Ranking antibody variants against the chaperone NapD

The target is the chaperone NapD from Enterobacterales.

Target sequence: MSNEMWHVCGLVVQAKPEAVPAVAEALAAMPETEVAATEQEKGKLVVVMQSEDSNALLDRIESARNVAGVLAVSLVYHQQDEQGEDTP

Starting antibody Fv, numbered sequentially along each chain: VH: QVQLVQSGAEVKKPGSSVKVSCKASGGDEDPLHMHWVRQAPGQGLEWMGIIPFLVDKAYYNQRFKGRVTITADESTSTAYMELSSLRSEDTAVYYCARNGLGEIMSTLLDVWGQGTLVTVSS VL: DIVMTQTPLSLSVTPGQPASISCRSSQSVVFGNRYTFLHWYLQKPGQSPQLLIYEVSNRFSGVPDRFSGSGSGTDFTLKISRVEAEDVGVYYCMQSLLLPLTFGQGTKLEIK

Predicted structure:
């Protein structure tokens, strides 16, 4: 396992309103992924993803784009920390 | 179609605070995020922070350490930036800008407010 | 913080001639070896900034094709193939890889 960098991404996910509960469940089941908020009536979810590997993180973001009912995934912020040891 | 309309210019004394508002209107979607950027007269652009509307938590440029507070009211599609302990070097135009959505994998400031001039003078 | 350095800071161009603006970042603005979070903005006199180019080379909607961007890693260039009077203003590069978002100092473009 790589221990090079710790990455945190904040994402906004747009989905069909009726799909928000299922999308939230699917996203929350992904590794190191948290659904921080939803607004079902507007089809919005706020998602936080973390990884030690930025390429794995990008692959996970792409997987989120392919979840049934997801219309768009947008990156809001990205943070990184060398070694990734000083949080929790 | 989306417009960001900011509150009017203000003149403030050193040591006081200013609160600038930014209201999104004219589109079908409320803004998901709001950034604040300032520009001192004749100077460049300085990013101050961002707030996601759904999560009441803002992220700040550390150079403002404790002097800036960014908040949002989702029900009115309005973001606020409050800067305290004002100094003469805080004289600037303060912009709000929103984060673009869709196919873009990076944070973009694609719609900007008209700017709010804040003048700090003794 | 990622420092963005533009050169030149001022540029005076005869109408119809090309212009070129350089931007250098203090560290790579590449995410996951796939995306480069480097963007260009124009602030026309008396106006708010407007997005021109995103992710190095993609023109934003409505931007004329005389504007082009290139570069990689830490070195980036904005080019205007034929400068027109409406292109006057201050050009900024900006990185969005890491918070805080940071802008270059700006390059003022004037017509001779």
């Amino acid at each position: 396992m790589s221990n090079e960098m710790w990455h945190v991404c904040g994402l906004v996910v747009q989905a069909k309103p009726e799909a928000v509960p299922a999308v939230a469940e699917a996203l929350a089941a992904m590794p190191e992924t948290e659904v921080a908020a939803t607004e079902q009536e507007k089809g919005k979810l706020v998602v936080v993803m973390q990884s030690e590997d930025s390429n794995a993180l990008l692959d996970r973001i792409e997987s989120a784009r392919n979840v049934a009912g997801v219309l768009a995934v947008s990156l809001v912020y990205h943070q990184q920390d060398e070694q990734g040891e000083d949080t929790p | 179609q989306v417009q960001l309309v900011q509150s009017g210019a203000e003149v403030k004394k050193p040591g006081s605070s200013v609160k600038v508002s930014c209201k999104a209107s004219g589109g079908d979607e409320d803004p998901l995020h709001m950034h604040w950027v300032r520009q001192a007269p004749g100077q460049g652009l300085e990013w101050m922070g961002i707030i996601p509307f759904l999560v009441d938590k803002a992220y700040y440029n550390q150079r403002f350490k404790g002097r800036v507070t960014i908040t949002a009211d989702e029900s009115t599609s309005t973001a606020y930036m409050e800067l305290s302990s004002l100094r003469s070097e805080d004289t600037a135009v303060y912009y709000c800008a929103r984060n673009g959505l869709g196919e873009i994998m990076s944070t973009l400031l694609d719609v900007w407010g008209q700017g709010t001039l804040v003048t700090v003078s003794s | 913080d990622i420092v963005m350095t533009q050169t030149p800071l001022s540029l005076s161009v005869t109408p119809g001639q090309p212009a070129s603006i350089s931007c250098r970042s203090s560290q790579s603005v590449v995410f996951g070896n796939r995306y480069t979070f480097l963007h260009w903005y124009l602030q026309k006199p008396g106006q708010s900034p407007q997005l021109l180019i995103y992710e190095v080379s993609n023109r934003f909607s409505g931007v004329p094709d005389r504007f082009s961007g290139s570069g990689s890693g830490t070195d980036f260039t904005l080019k205007i193939s034929r400068v027109e009077a409406e292109d006057v203003g201050v050009y900024y590069c900006m990185q969005s890889l890491l918070l805080p978002l940071t802008f270059g100092q700006g390059t003022k473009l004037e017509i001779k």

All structures and mutation effects here come from a model's predictions, not from measurements.

The first variant makes two light-chain mutations, G to A at position 32 in CDR-L1 and L to H at position 98 in CDR-L3. Predicted affinity decreases. Originally, the glycine grazes NapD's S54, N55 and L58, and the leucine rests against its H78 and Q80. The model cannot place the variant with confidence, so neither mutation can be singled out. The starting design remains the running best.

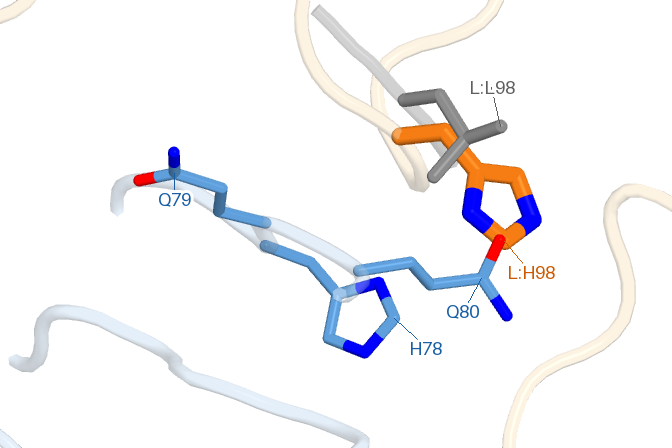
Light-chain L to H at position 98, with the old side chain gray, the new one orange, and NapD's H78, Q79 and Q80 blue. Dashes in these pictures mark polar contacts in a single prediction; some don't hold up in repeat predictions, and the text doesn't count them.

Next comes T to P at heavy-chain position 107, in CDR-H3. Predicted affinity increases sharply, making this the running best. The threonine's hydrogen bond to the backbone of NapD's V76 gives way to proline packing against L75 and V76, and heavy-chain M105 gains contact with NapD's L58. Proline's ring probably suits these nonpolar strand residues while also stiffening the loop.

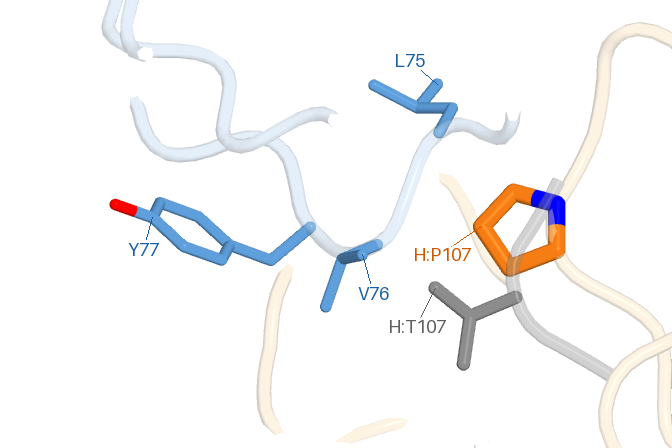
Heavy-chain T to P at position 107, beside NapD's L75, V76 and Y77.

Changing H to V at heavy-chain position 33, in CDR-H1, gives a better predicted binder and is carried forward. The histidine lies against NapD's V12 and V76, while the valine keeps only V76, and light-chain F31 loses contact with NapD's I61. Added contact therefore cannot explain the gain. A compact, nonpolar residue may simply be easier to bury here than a polar ring.

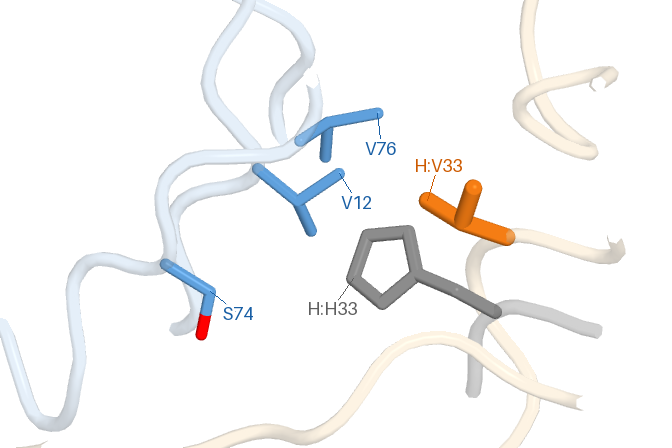
Heavy-chain H to V at position 33, with NapD's V12, S74 and V76.

Also in heavy-chain CDR-H1, D to T at position 28 is paired with M to F at position 34. Predicted affinity is about the same, and neither is kept. Neither position touches the target consistently, before or after, although heavy-chain P31 picks up contact with NapD's V12.

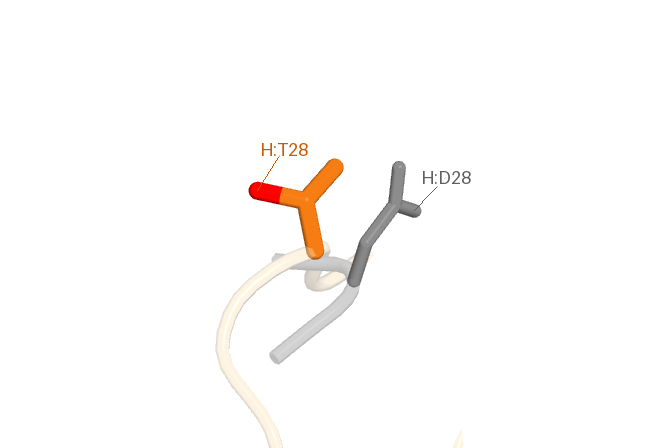
Heavy-chain D to T at position 28, with no NapD residue near enough to draw.

In light-chain CDR-L1, R to Y at position 34 and Y to G at position 35 together leave predicted affinity essentially level, so the running best stands. The arginine's salt bridge to NapD's D59 and hydrogen bond to the N55 backbone disappear. The new tyrosine instead lies along NapD's helix at L58, I61 and R65 and hydrogen-bonds to E62, while the glycine gives up the old tyrosine's contact with L58. Heavy-chain M105 also shifts from that helix to NapD's S74 and L75. The gains and losses plausibly cancel.

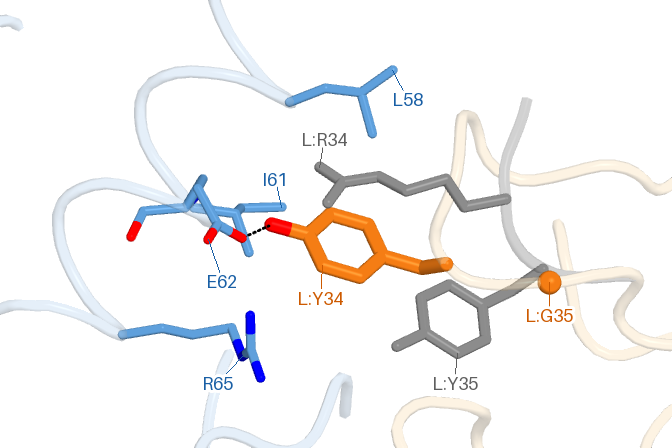
Light-chain R to Y at position 34 and Y to G at position 35, with the old binder overlaid on the new pose near NapD's L58, I61, E62 and R65.

The next variant changes N to E at position 99 and L to Y at position 101, both in heavy-chain CDR-H3. By the model it is less likely to bind, and it is set aside. The glutamate still touches NapD's V76 but lacks the asparagine's hydrogen bond to the L75 backbone. The tyrosine, like the leucine, only brushes NapD's S74. A charge beside nonpolar residues may be costly, though the two mutations are not tested separately.

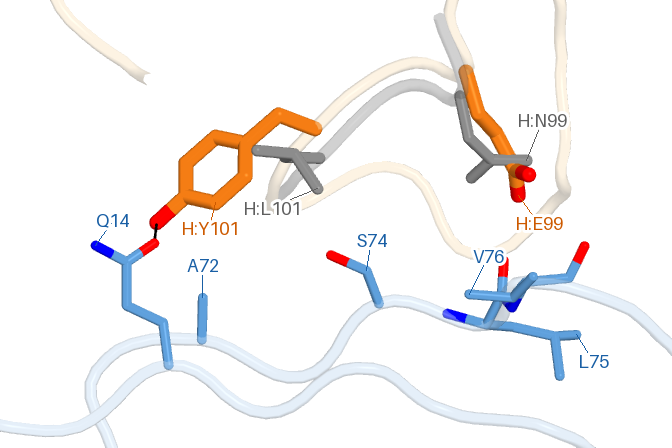
Heavy-chain N to E at position 99 and L to Y at position 101, with NapD's Q14, A72, S74, L75 and V76.

Heavy-chain L to F at position 54, in CDR-H2, comes with light-chain G to Y at position 32. Predicted affinity decreases steeply, and both are dropped. The phenylalanine keeps the leucine's contacts with NapD's E39, K44 and V46 and adds L45, while the tyrosine meets L58. However, light-chain R34 loses its salt bridge to NapD's D59, and light-chain F31 parts from NapD's C9. One or both new rings may be too bulky for their surroundings.

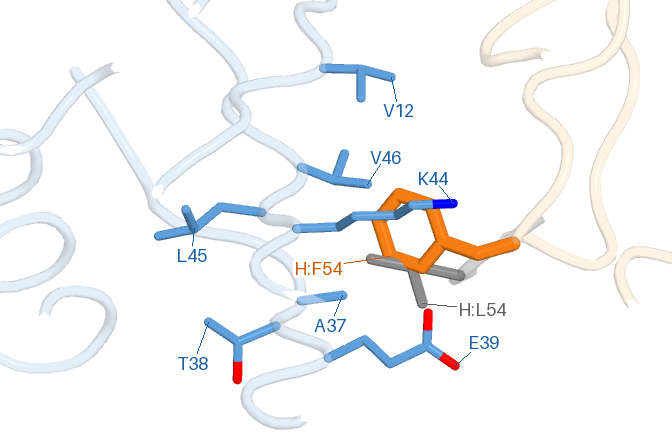
Heavy-chain L to F at position 54, among NapD residues including E39, K44, L45 and V46.

Heavy-chain P to Y at position 107, together with light-chain F to W at position 31, yields a far poorer predicted binder that is not retained. The tyrosine hydrogen-bonds to NapD's backbone at V76, Y77 and H78. The tryptophan bonds to the backbone of NapD's S54 and trades contacts with C9 and L75 for L57 and I61. Meanwhile, heavy-chain G102 loses its backbone hydrogen bond to NapD's S74. The larger side chains may make their new contacts at the expense of the surrounding fit.

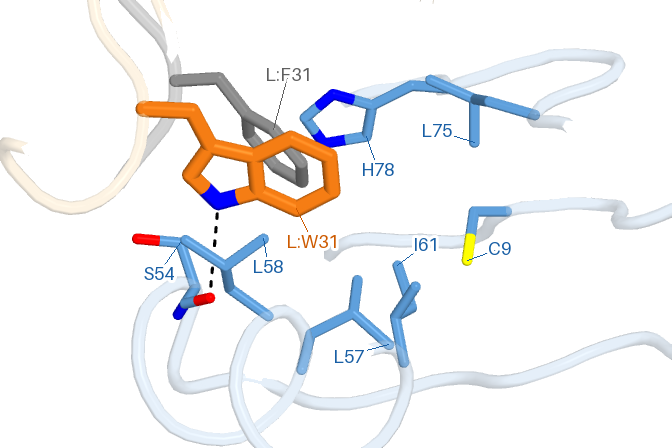
Light-chain F to W at position 31, with NapD's C9, S54, L57, L58, I61, L75 and H78.

Another variant combines heavy-chain P to A at position 107 with light-chain L to I at position 99. The model finds it much less likely to bind, leaving the running best unchanged. Alanine scarcely reaches NapD's L75 and V76, where proline sits snugly. The isoleucine gains a backbone hydrogen bond with NapD's H78 but loses the leucine's packing against Y77. Either loss of packing could contribute.

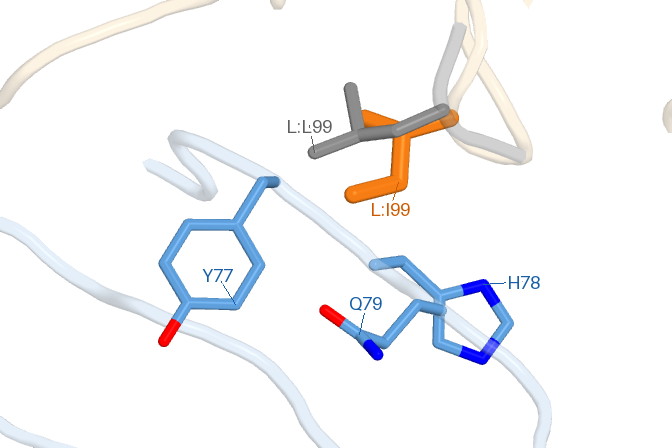
Light-chain L to I at position 99, beside NapD's Y77, H78 and Q79.

With P to I at heavy-chain position 107 alone, predicted affinity decreases, so proline stays. Isoleucine covers NapD's L75 and V76 and even extends to Y77. This suggests that proline offers something beyond nonpolar surface, perhaps its restraint on the backbone.

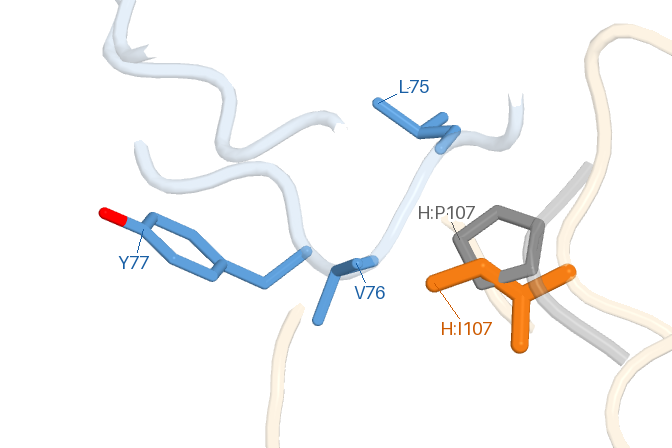
Heavy-chain P to I at position 107, with NapD's L75, V76 and Y77.

G to D at light-chain position 32 makes a poorer predicted binder and is left behind. The aspartate presses against NapD's S54, N55 and L58, which glycine only skims, and hydrogen-bonds to S54. The cost of partly burying a charge may outweigh that bond.

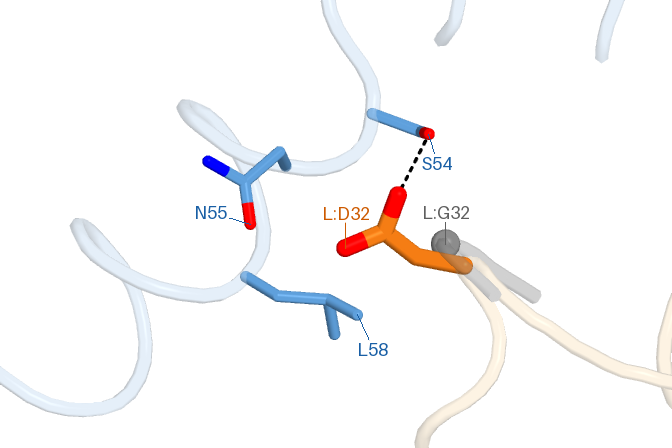
Light-chain G to D at position 32, against NapD's S54, N55 and L58.

Heavy-chain P to I at position 52, in CDR-H2, is then combined with light-chain G to A at position 32. Predicted affinity increases, and both join the running best. The proline has no stable target contact, whereas isoleucine reaches NapD's V46 and Y77, and nearby heavy-chain L54 and V55 gain contacts with NapD's T38 and A37, respectively. The alanine settles against NapD's S54 and L58. Both plausibly fill space without adding charge, but the credit cannot be divided. The same alanine appears in the poorer first variant, with a different partner mutation and background.

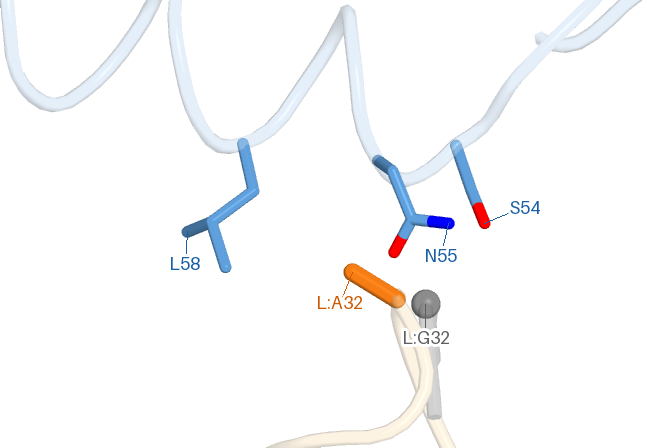
Light-chain G to A at position 32, with NapD's S54, N55 and L58.

N to D at light-chain position 33 makes little difference to predicted affinity and is not adopted. Either side chain only just reaches NapD's N55, so the added charge probably stays exposed to water.

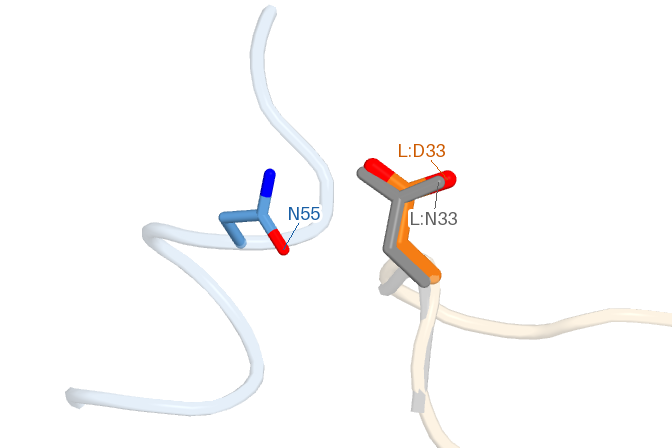
Light-chain N to D at position 33, near NapD's N55.

Pairing heavy-chain N to D at position 99 with light-chain F to Y at position 37 produces a much poorer predicted binder, and the running best holds. The asparagine rests on NapD's V76, but the aspartate hardly touches it. The tyrosine keeps the phenylalanine's contact with NapD's L75. Elsewhere, heavy-chain I52 and M105 lose NapD's V46 and L58, respectively, and heavy-chain E74 loses its salt bridge to NapD's K44. As with the earlier glutamate, an acid may be unwelcome here, although the tyrosine's hydroxyl could also matter.

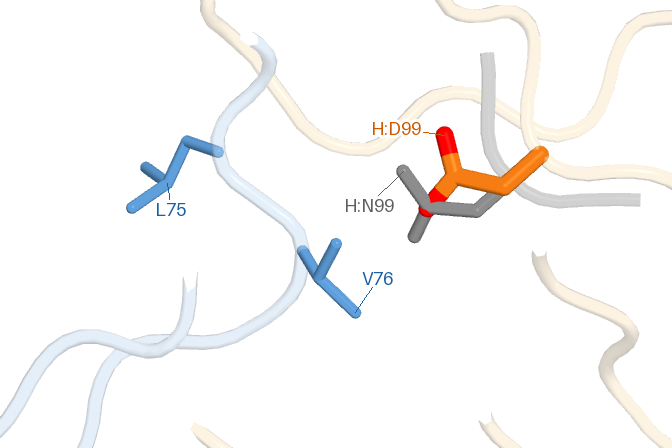
Heavy-chain N to D at position 99, beside NapD's L75 and V76.

P to V at heavy-chain position 107 decreases predicted affinity and is not kept. Valine contacts NapD's L75 and V76 as proline does, but heavy-chain E74 loses its salt bridge to NapD's K44, and light-chain F31 loses NapD's I61. Again, proline's shape may help position the wider interface.

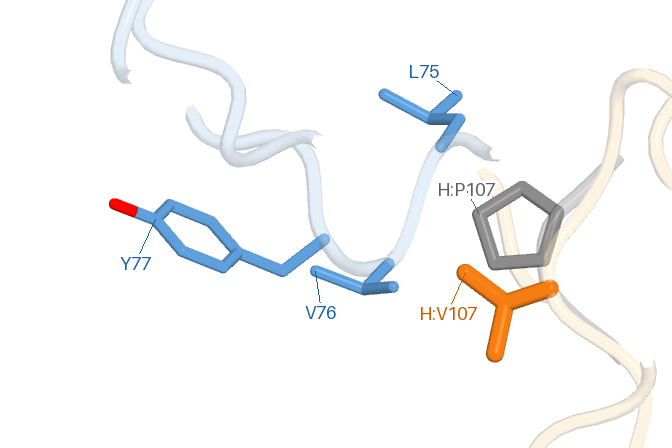
Heavy-chain P to V at position 107, with NapD's L75, V76 and Y77.

The best design overall carries heavy-chain H to V at position 33, P to I at position 52 and T to P at position 107, plus light-chain G to A at position 32. It is a far better predicted binder than the start, and its interface is modelled with confidence.

Final sequence: VH: QVQLVQSGAEVKKPGSSVKVSCKASGGDEDPLVMHWVRQAPGQGLEWMGIIIFLVDKAYYNQRFKGRVTITADESTSTAYMELSSLRSEDTAVYYCARNGLGEIMSPLLDVWGQGTLVTVSS VL: DIVMTQTPLSLSVTPGQPASISCRSSQSVVFANRYTFLHWYLQKPGQSPQLLIYEVSNRFSGVPDRFSGSGSGTDFTLKISRVEAEDVGVYYCMQSLLLPLTFGQGTKLEIK

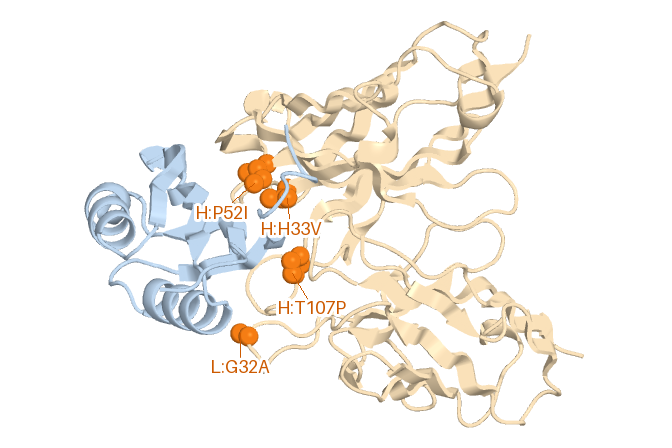
The final complex, with NapD pale blue, the antibody pale orange, and side chains that differ from the start as orange spheres.

Against NapD, the predictions favor compact, nonpolar packing on the target's strand at L75, V76 and Y77. Heavy-chain position 107 does best with proline, and heavy-chain position 33 prefers valine to histidine. Isoleucine at heavy-chain position 52 and alanine at light-chain position 32 are favored as a pair. Around them, the best design keeps a neutral asparagine at heavy-chain position 99, heavy-chain L54 against NapD's V46, light-chain L99 against its Y77, and light-chain F31 against its helix at L58 and I61.

The predictions argue against aspartate at light-chain position 32. On the less certain evidence of paired mutations, they also discourage acids at heavy-chain position 99 and bulkier aromatics at heavy-chain position 54 or light-chain positions 31 and 32. On this surface, a side chain that fits the available space appears to matter more than extra hydrogen bonds.